# Minibinder variants against GDP-L-fucose synthase

The target is GDP-L-fucose synthase: MFNKNSKIYIAGHTGLLGSAILNILTKDNYTNIITKTHKELELTDKLSVEKFFEENKIDYVFLCAGKVGGIIGNKTNPATYLHENLLIQDNIFEMANKYAVKNVIFYGSSCTYPKVCPQPMKEEYWLTGAIEETSMGYAAAKIAGIIGCKSYNTQYNTNRFICVIPNSIYGPNDNFDLENSHVFSALIKKIDTAKQENQESLTLWGSGNPRREFIFSEDVANASIFLMQNSNKLENSHYNLGSGIDYSIKELAEVISNVVGYKGSIKWDIEKPDGTMQKLLDSSKFLKLGWKPKITFEEGLEKTYKWYKGNYA

The starting binder is: SVRERLRDLLNADPEGGFDVVVKRFNMDPDFYYIVSGNLSTIRQFLELLMDHLDDDQMEALIEALLAR

A model of the two together, with the target as the first chain:
């Protein structure tokens, strides 16, 4: 059973989600946690991954590792990102099966849902239409991963592989660099810069009307631990994991301005296009397992901004 | 050089140049929120983009910019 003496491998322990899992497990006195830097273990190298699983009796894997290209890298090197993500997940799945790891959590992405999808997006809507073309390579690897989890569970009659599709995760250790940021982290950086420079106004592109759902990294980490503790209750399917609350981009900018202390105006250039009008997951299936998010958006934003100031400012 | 010609065209109209790049590379529309509101950010993105293009790709982008 998943407990404080279990041998736990966190793949990708320095990233947004992996660091949240490591912090919670450490604070809860889990004493048998394995982490590896990229230099210590190359997950695309099957022989290295096999040796690692052979030499370490791993009970549980949080698979937070993946090659996430920035906007430019994904468009200029799509074959590399697709290939490496497929290698990482295939190697982990094969070795976890071969060495009888008790559970592996694989994290999908909401970008694997159809571009045109009823909102809120239910798990049964998955693969019912074409995905967003702009992220096809990344999404294809994630689709293959979700199908891979389900296929291993079916072929070997096991519940070893757990699939979670979180919505946009935010929190400490998020990426605020231009190449690698997402809408939420970019808004924090822009508004903080506007405050620091005493700007009277900040212009943002689009209408601000599109809606996005964010979930705090600590909540995703706690949900992941909950799934490990309750793996016998899970169906062989993927589980949406959102906060249950979306915000317009305009509402996000306002809340961020309040937390940052930016007092200037925000103007919207409606001549620029909007993105998808809504990206909200229906997380009812996950909530019925008996878990719910603990961190409010304001609390999560305050923690994220504090971390941003200590690490980027 | 091809890069210098491209840079000059992009710097003459950074926002218009960015629009051409988004269309040509089929970039995620949400990226507009990432780049918006700051010409310095647009220029930084365009320089980073050029680091990833070969001369043929740069020539094609120049042609697209001139065709508008």
């Amino acid at each position: 059973m998943f407990n404080k003496n279990s041998k736990i491998y966190i793949a990708g322990h320095t990233g947004l989600l992996g660091s949240a899992i490591l912090n919670i497990l450490t604070k809860d006195n889990y004493t048998n946690i394995i982490t590896k830097t990229h230099k210590e273990l190359e997950l695309t190298d099957k022989l290295s991954v096999e040796k690692f699983f052979e030499e370490n009796k791993i009970d549980y894997v949080f698979l937070c590792a993946g090659k996430v290209g920035g906007i430019i890298g994904n468009k200029t090197n799509p074959a590399t990102y697709l290939h490496e993500n497929l290698l990482i997940q295939d190697n982990i799945f094969e070795m976890a099966n071969k060495y009888a790891v008790k559970n592996v959590i694989f994290y999908g992405s909401s970008c694997t849902y159809p571009k045109v999808c009823p909102q809120p997006m239910k798990e049964e809507y998955w693969l019912t239409g074409a995905i967003e073309e702009t992220s096809m390579g990344y999404a294809a690897a994630k689709i293959a991963g979700i199908i891979g989890c389900k296929s291993y569970n079916t072929q070997y009659n096991t519940n070893r592989f757990i699939c979670v599709i979180p919505n946009s995760i935010y929190g400490p250790n998020d990426n605020f660099d231009l190449e690698n940021s997402h809408v939420f982290s970019a808004l924090i950086k822009k508004i903080d810069t506007a405050k620091q420079e005493n700007q009277e106004s900040l212009t943002l592109w689009g209408s601000g009307n599109p809606r996005r759902e964010f979930i705090f990294s600590e909540d995703v980490a706690n949900a992941s631990i909950f799934l490990m503790q309750n793996s016998n209750k899970l169906e062989n399917s993927h589980y949406n994991l959102g906060s249950g609350i979306d915000y317009s981009i305009k509402e996000l900018a306002e809340v961020i301005s309040n937390v940052v202390g930016y007092k200037g105006s925000i103007k919207w250039d409606i001549e620029k296009p909007d993105g998808t009008m809504q990206k909200l997951l229906d997380s009812s299936k996950f909530l019925k397992l008996g878990w719910k998010p603990k961190i409010t958006f304001e609390e999560g934003l305050e923690k994220t901004y504090k971390w941003y100031k200590g690490n980027y400012a | 050089s091809v890069r210098e010609r491209l840079r000059d065209l992009l710097n003459a109209d950074p926002e218009g140049g960015f629009d051409v790049v988004v269309k040509r590379f089929n970039m995620d529309p949400d990226f507009y929120y990432i780049v918006s509101g700051n010409l310095s950010t647009i220029r930084q993105f365009l320089e980073l983009l050029m680091d990833h293009l070969d001369d043929d790709q740069m020539e094609a982008l120049i042609e697209a910019l001139l065709a508008r």

All structures and binding changes described here are a computational model's predictions, not experimental observations.

## p.Asn26Gly, p.Phe31Val and p.Gln44Arg

What happens when the binder takes these three mutations together? Its loop residue Asn26 makes a backbone hydrogen bond to target Lys75, Phe31 in helix 3 rests on target Ile71, and Gln44 in helix 4 grazes target Leu178.

Computed binding goes down sharply from the starting design, and the model cannot place the binder reliably. Shrinking Phe31 may remove useful hydrophobic packing, but this variant cannot separate the three effects.

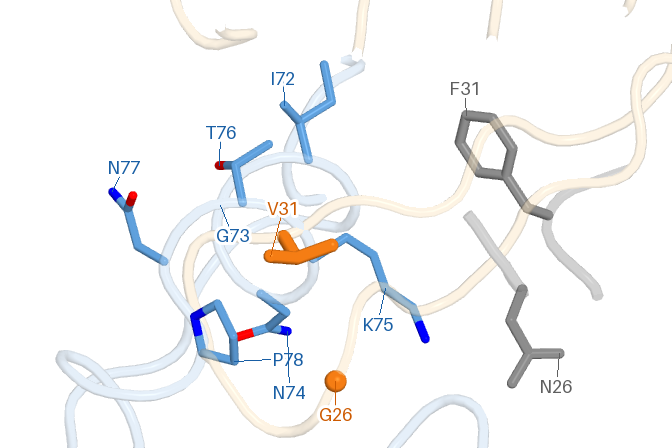
Binder mutations p.Asn26Gly and p.Phe31Val are overlaid on the earlier pose near target Ile72, Lys75 and Thr76, with old side chains gray, new ones orange and target residues blue. These views use one predicted model apiece and draw its polar contacts as dashes; the text counts only contacts that most of the models share.

## p.Glu15Tyr

Binder Glu15, in helix 2, lies against target Trp205 and forms a salt bridge with target Lys272. What does tyrosine do there?

Predicted affinity is about the same, so the starting design stays. Tyr15 makes no lasting target contact. New packing elsewhere, including binder Tyr33 on target Trp268, may offset the lost charge pair.

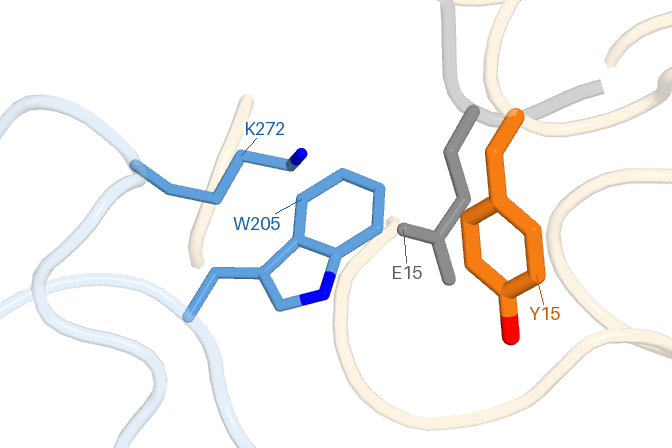
Binder mutation p.Glu15Tyr is shown with target Trp205 and Lys272.

## p.Leu48Val

How does the binder fare with valine in place of Leu48, which touches target Leu178 and Glu179 from helix 4?

Computed binding holds roughly level, and the mutation is not kept. Val48 retains target Glu179 and trades Leu178 for Ile72, so one hydrophobic contact plausibly stands in for another.

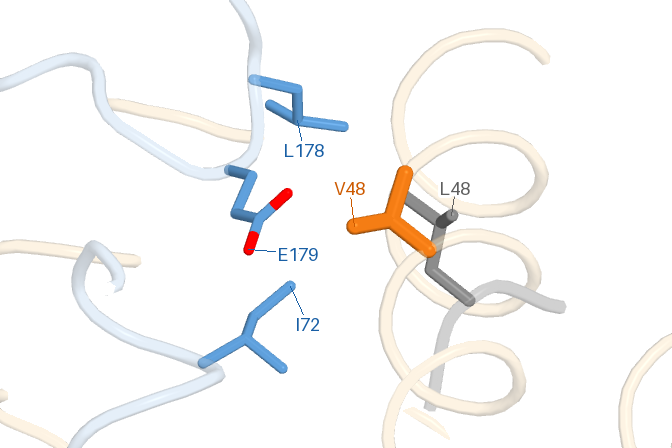
Binder mutation p.Leu48Val is shown with target Ile72, Leu178 and Glu179.

## p.Asn26Gly

What if only binder Asn26, with its backbone hydrogen bond to target Lys75, becomes glycine?

By the model, this variant is about as likely to bind as the starting design, which remains the best design so far. Gly26 only brushes target Lys75 and Thr134. The hydrogen bond seems dispensable, and this mutation alone does not account for the first variant's drop.

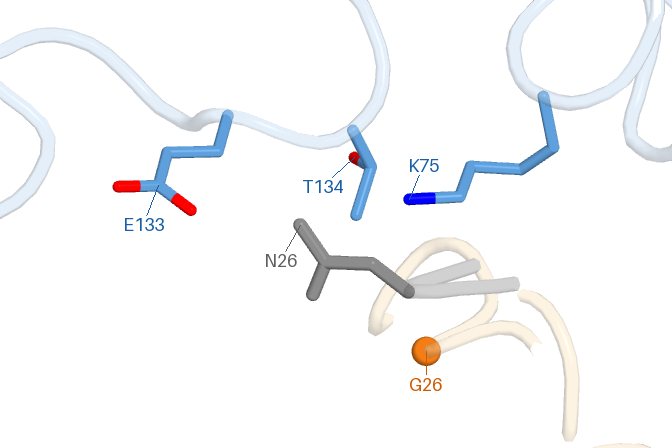
Binder mutation p.Asn26Gly is shown with target Lys75, Glu133 and Thr134.

## p.Glu15Ala, p.Asp28Leu and p.Asp30Leu

What follows when three acidic binder residues turn nonpolar? Glu15 contacts target Trp205 and Lys272, and the loop residue Asp28 touches target Thr134. Asp30, in helix 3, meets target Val183 and forms salt bridges with target Arg212 and Lys279.

Predicted affinity is far lower, and no dependable binding arrangement emerges. Losing the partners of three positive target residues is a likely cause, though no single mutation can be blamed.

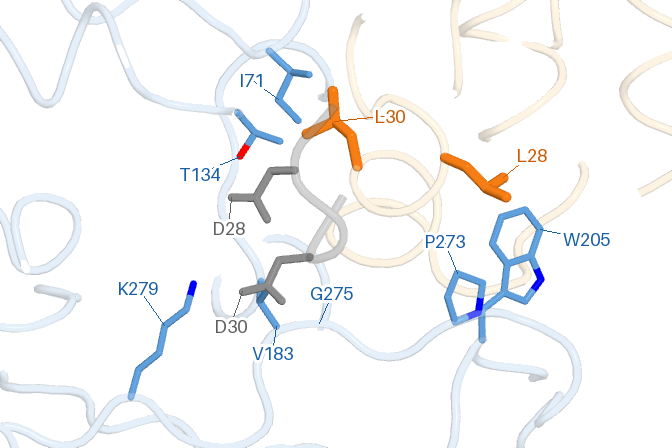
Binder mutations p.Asp30Leu and p.Asp28Leu are overlaid on the earlier pose near target Thr134, Val183 and Lys279.

## p.Ser36Gly

Binder Ser36, in the loop after helix 3, touches target Leu204 and Trp205 and hydrogen-bonds to the latter's backbone. What comes of removing its side chain?

Predicted affinity increases, making this the best design so far. Gly36 forms a backbone hydrogen bond to target Lys190, while binder Tyr33 gains contact with target Gly206 and a hydrogen bond to the backbone of target Ser207. Glycine's flexibility may let the loop and neighboring helix settle more favorably.

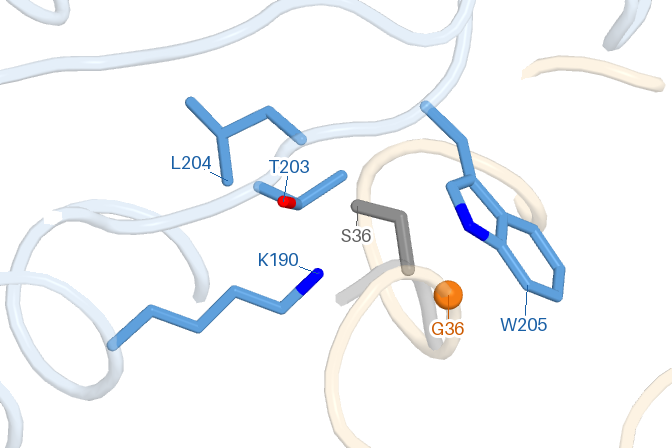
Binder mutation p.Ser36Gly is shown with target Lys190, Leu204 and Trp205.

## p.Phe45Trp

With Gly36 in place, what does tryptophan do at binder Phe45, which lies against target Ile72 and Leu178 from helix 4?

Computed binding goes up, and the mutation is carried forward. Trp45 touches the same two residues, and binder Phe25 now reaches target Lys75 and Thr76. The broader ring probably covers the hydrophobic patch more fully.

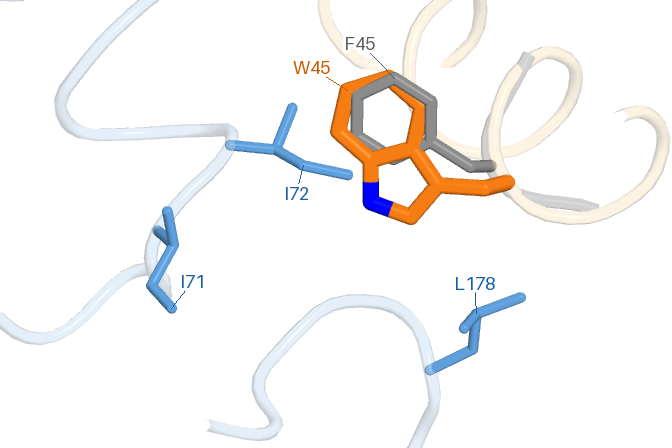
Binder mutation p.Phe45Trp is shown with target Ile71, Ile72 and Leu178.

## p.Glu15Tyr on the Gly36 and Trp45 design

Binder Glu15 still touches target Trp205 and pairs with target Lys272. How does tyrosine fare in this setting?

The variant is inferior by the score to the best design so far. Tyr15 keeps contact with target Trp205 but cannot form the salt bridge, a loss that seems to go uncompensated here.

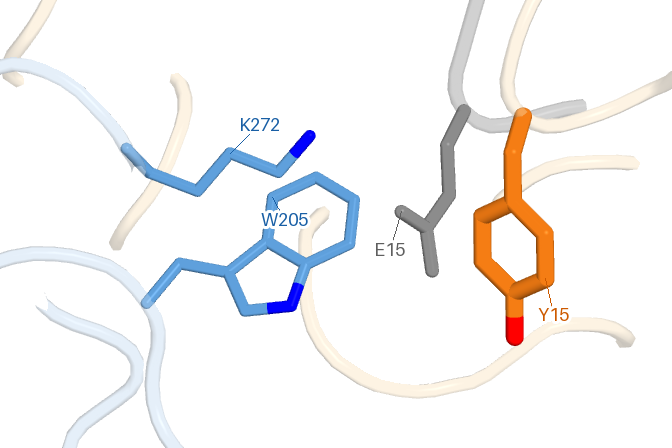
Binder mutation p.Glu15Tyr appears beside target Trp205 and Lys272.

## p.Ile42Val

What is the effect of trimming binder Ile42, a helix 4 residue resting on target Trp205, to valine?

Predicted affinity is higher, so Val42 joins Gly36 and Trp45 in the best design so far. It still contacts target Trp205, and binder Tyr33 regains the hydrogen bond to target Ser207 that disappeared with p.Phe45Trp. A smaller side chain may allow a closer fit around the target's tryptophan.

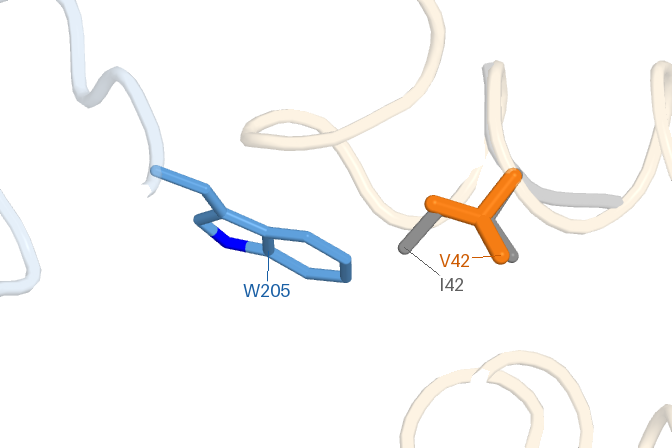
Binder mutation p.Ile42Val is shown with target Trp205.

## p.Glu15Tyr on the Gly36, Trp45 and Val42 design

Here binder Glu15 contacts target Trp205 and Lys272 but also sits near the like charge of target Asp269. What does uncharged tyrosine do now?

Predicted affinity decreases, and glutamate stays. Tyr15 touches only target Trp205, and binder Tyr33 loses its bond to target Ser207. Any relief from repulsion apparently counts for less than the lost salt bridge and hydrogen bond.

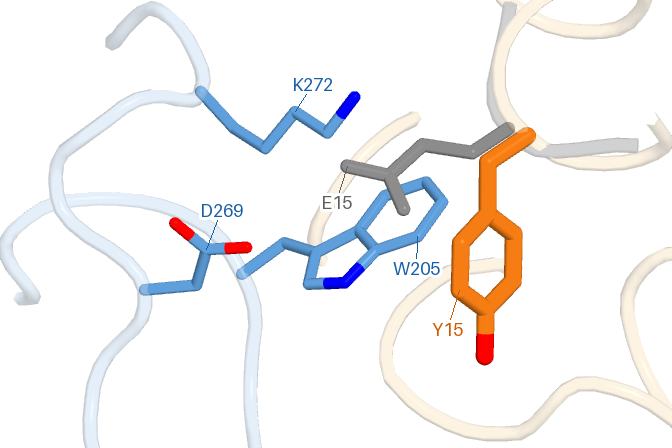
Binder mutation p.Glu15Tyr is shown with target Trp205, Asp269 and Lys272.

## p.Tyr32Trp

Binder Tyr32, in helix 3, sits against target Trp205, Lys272 and Pro273. What happens when it becomes tryptophan?

By the model, this variant is less likely to bind than the best design so far. Trp32 keeps the same partners, but neighboring Tyr33 loses its hydrogen bond to target Ser207 and its packing against target Gly208 and Pro210. The extra bulk may nudge that neighbor out of position.

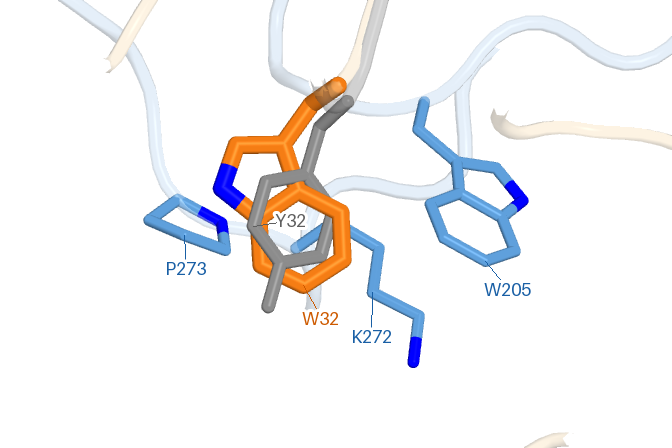
Binder mutation p.Tyr32Trp is shown with target Trp205, Lys272 and Pro273.

## p.Ile34Ala

What does alanine do in place of binder Ile34? This helix 3 residue nestles against target His182, Val183 and Ala186, and its backbone hydrogen-bonds to target Lys190.

Computed binding goes down, so isoleucine remains. Ala34 preserves the backbone bond but none of the packing, which suggests that a methyl group is too small to fill this largely nonpolar spot.

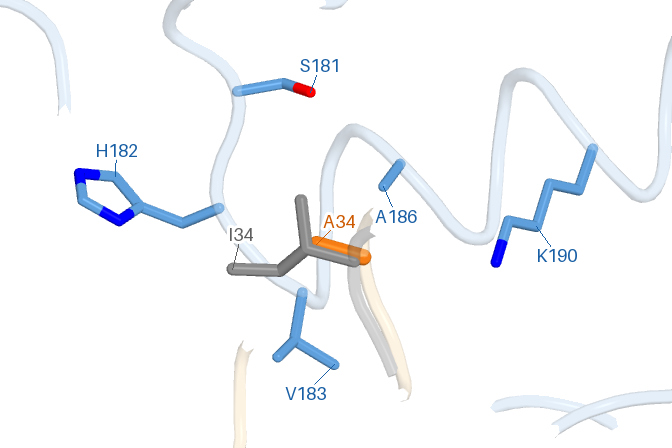
Binder mutation p.Ile34Ala is shown with target His182, Val183, Ala186 and Lys190.

## p.Tyr33Thr

From helix 3, binder Tyr33 touches a broad target surface that includes Val183, Trp205, Pro210, Ile249 and Trp268. It also hydrogen-bonds to target Lys190, Ser207, Gly208 and Asp274. How does threonine compare?

Predicted affinity is about unchanged, and the mutation is not adopted. Thr33 keeps only the backbone hydrogen bond to target Lys190. The contacts do not explain why so large a loss costs so little.

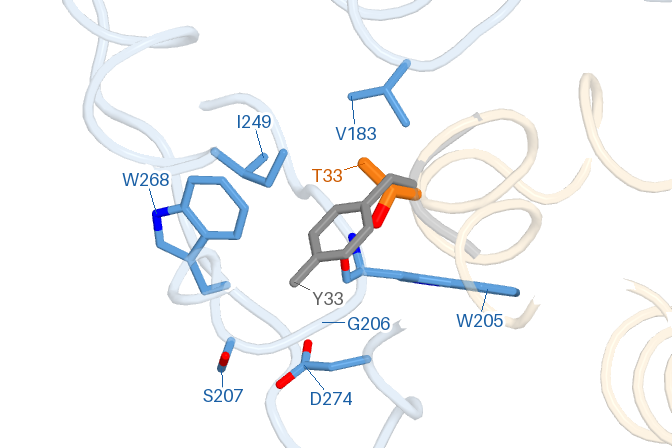
Binder mutation p.Tyr33Thr is shown with target Val183, Trp205, Ile249, Trp268 and Asp274.

## p.Leu48Pro

What if binder Leu48, lying against target Leu178 and Glu179, becomes proline?

The variant is far inferior by the score, and leucine stays. Pro48 contacts only target Glu179. Valine also gave up target Leu178 with little effect, so the likelier cause is proline itself, which lacks a backbone amide hydrogen and may distort helix 4.

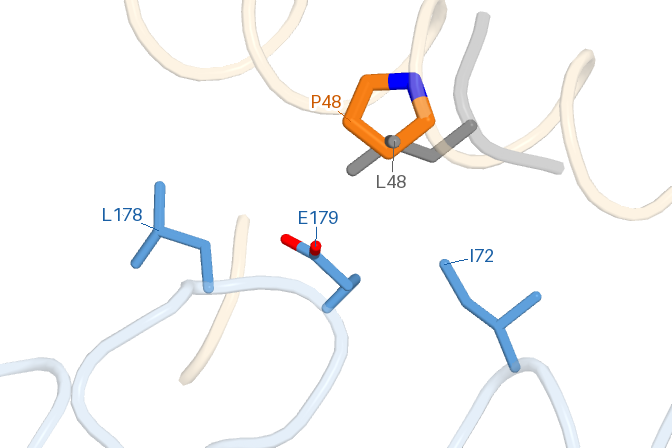
Binder mutation p.Leu48Pro is shown with target Ile72, Leu178 and Glu179.

## p.Glu15Tyr, p.Asn38Asp and p.Leu46Phe

How do these three binder mutations behave together? Glu15 touches target Trp205 and pairs with target Lys272, close to target Asp269. Neither the binder's loop residue Asn38 nor its helix 4 residue Leu46 has a persistent target contact.

Predicted affinity increases over the best design so far, and all three are kept. Tyr15 lies against target Trp205, Asp269 and Lys272, with a hydrogen bond to Asp269 and a backbone hydrogen bond to Lys272. Binder Asp19 gains a salt bridge with target Lys272, and binder Leu39 reaches target Trp205.

Asp38 and Phe46 make no lasting contact with the target. Yet p.Glu15Tyr alone lowers predicted affinity in this same design, so one or both may act indirectly, perhaps by adjusting how the helices sit.

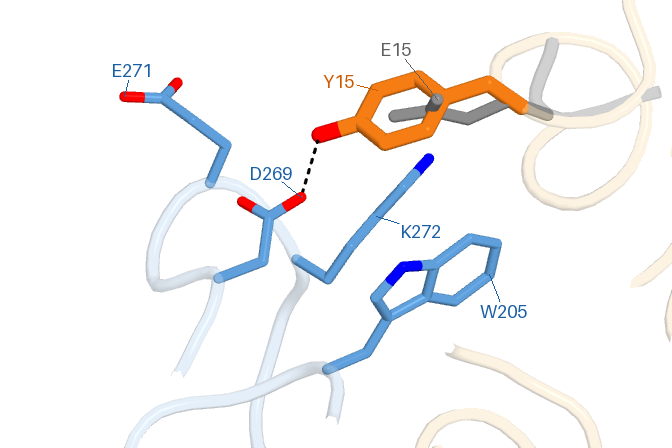
Binder mutation p.Glu15Tyr is shown with target Trp205, Asp269, Glu271 and Lys272.

## The resulting design

The best design overall carries p.Glu15Tyr, p.Ser36Gly, p.Asn38Asp, p.Ile42Val, p.Phe45Trp and p.Leu46Phe. Its predicted affinity is far higher than the starting design's, and its interface is modelled with confidence.

Its sequence is: SVRERLRDLLNADPYGGFDVVVKRFNMDPDFYYIVGGDLSTVRQWFELLMDHLDDDQMEALIEALLAR

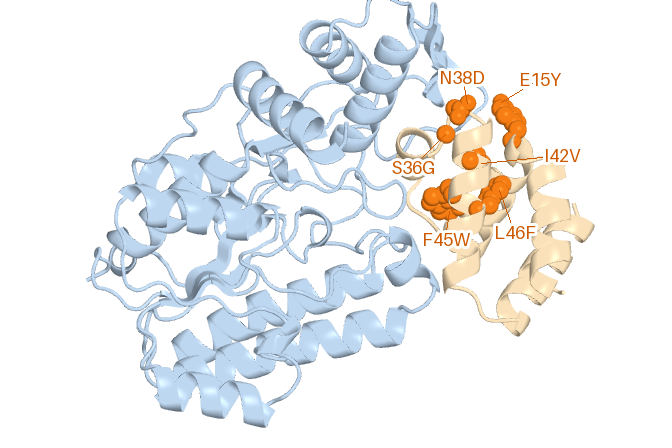
The final complex is shown with the target pale blue, the binder pale orange and the side chains that differ from the start as orange spheres.

## What does this target want from a binder?

The predictions favor aromatic and nonpolar side chains around target Trp205, supplied by binder Tyr15, Phe18, Tyr32, Tyr33, Leu39 and Val42. The preferred size depends on the site. Binder position 45 favors tryptophan over phenylalanine against target Ile72 and Leu178, and position 34 favors isoleucine over alanine against target His182, Val183 and Ala186. In contrast, position 42 favors valine over isoleucine, and position 32 tyrosine over tryptophan.

They also favor glycine at binder position 36, where the backbone meets target Lys190. Acidic partners for target Lys272, Lys279 and Arg212 appear useful, and binder Asp19, Asp28 and Asp30 provide them, though none is tested alone. Binder position 26 tolerates glycine, 48 tolerates valine, and 33 tolerates threonine despite tyrosine's extensive contacts.

The predictions disfavor proline at binder position 48, making positions 15, 28 and 30 nonpolar together, and combining p.Asn26Gly, p.Phe31Val and p.Gln44Arg. Among these variants, tyrosine at binder position 15 is favored only in the company of Asp38 and Phe46.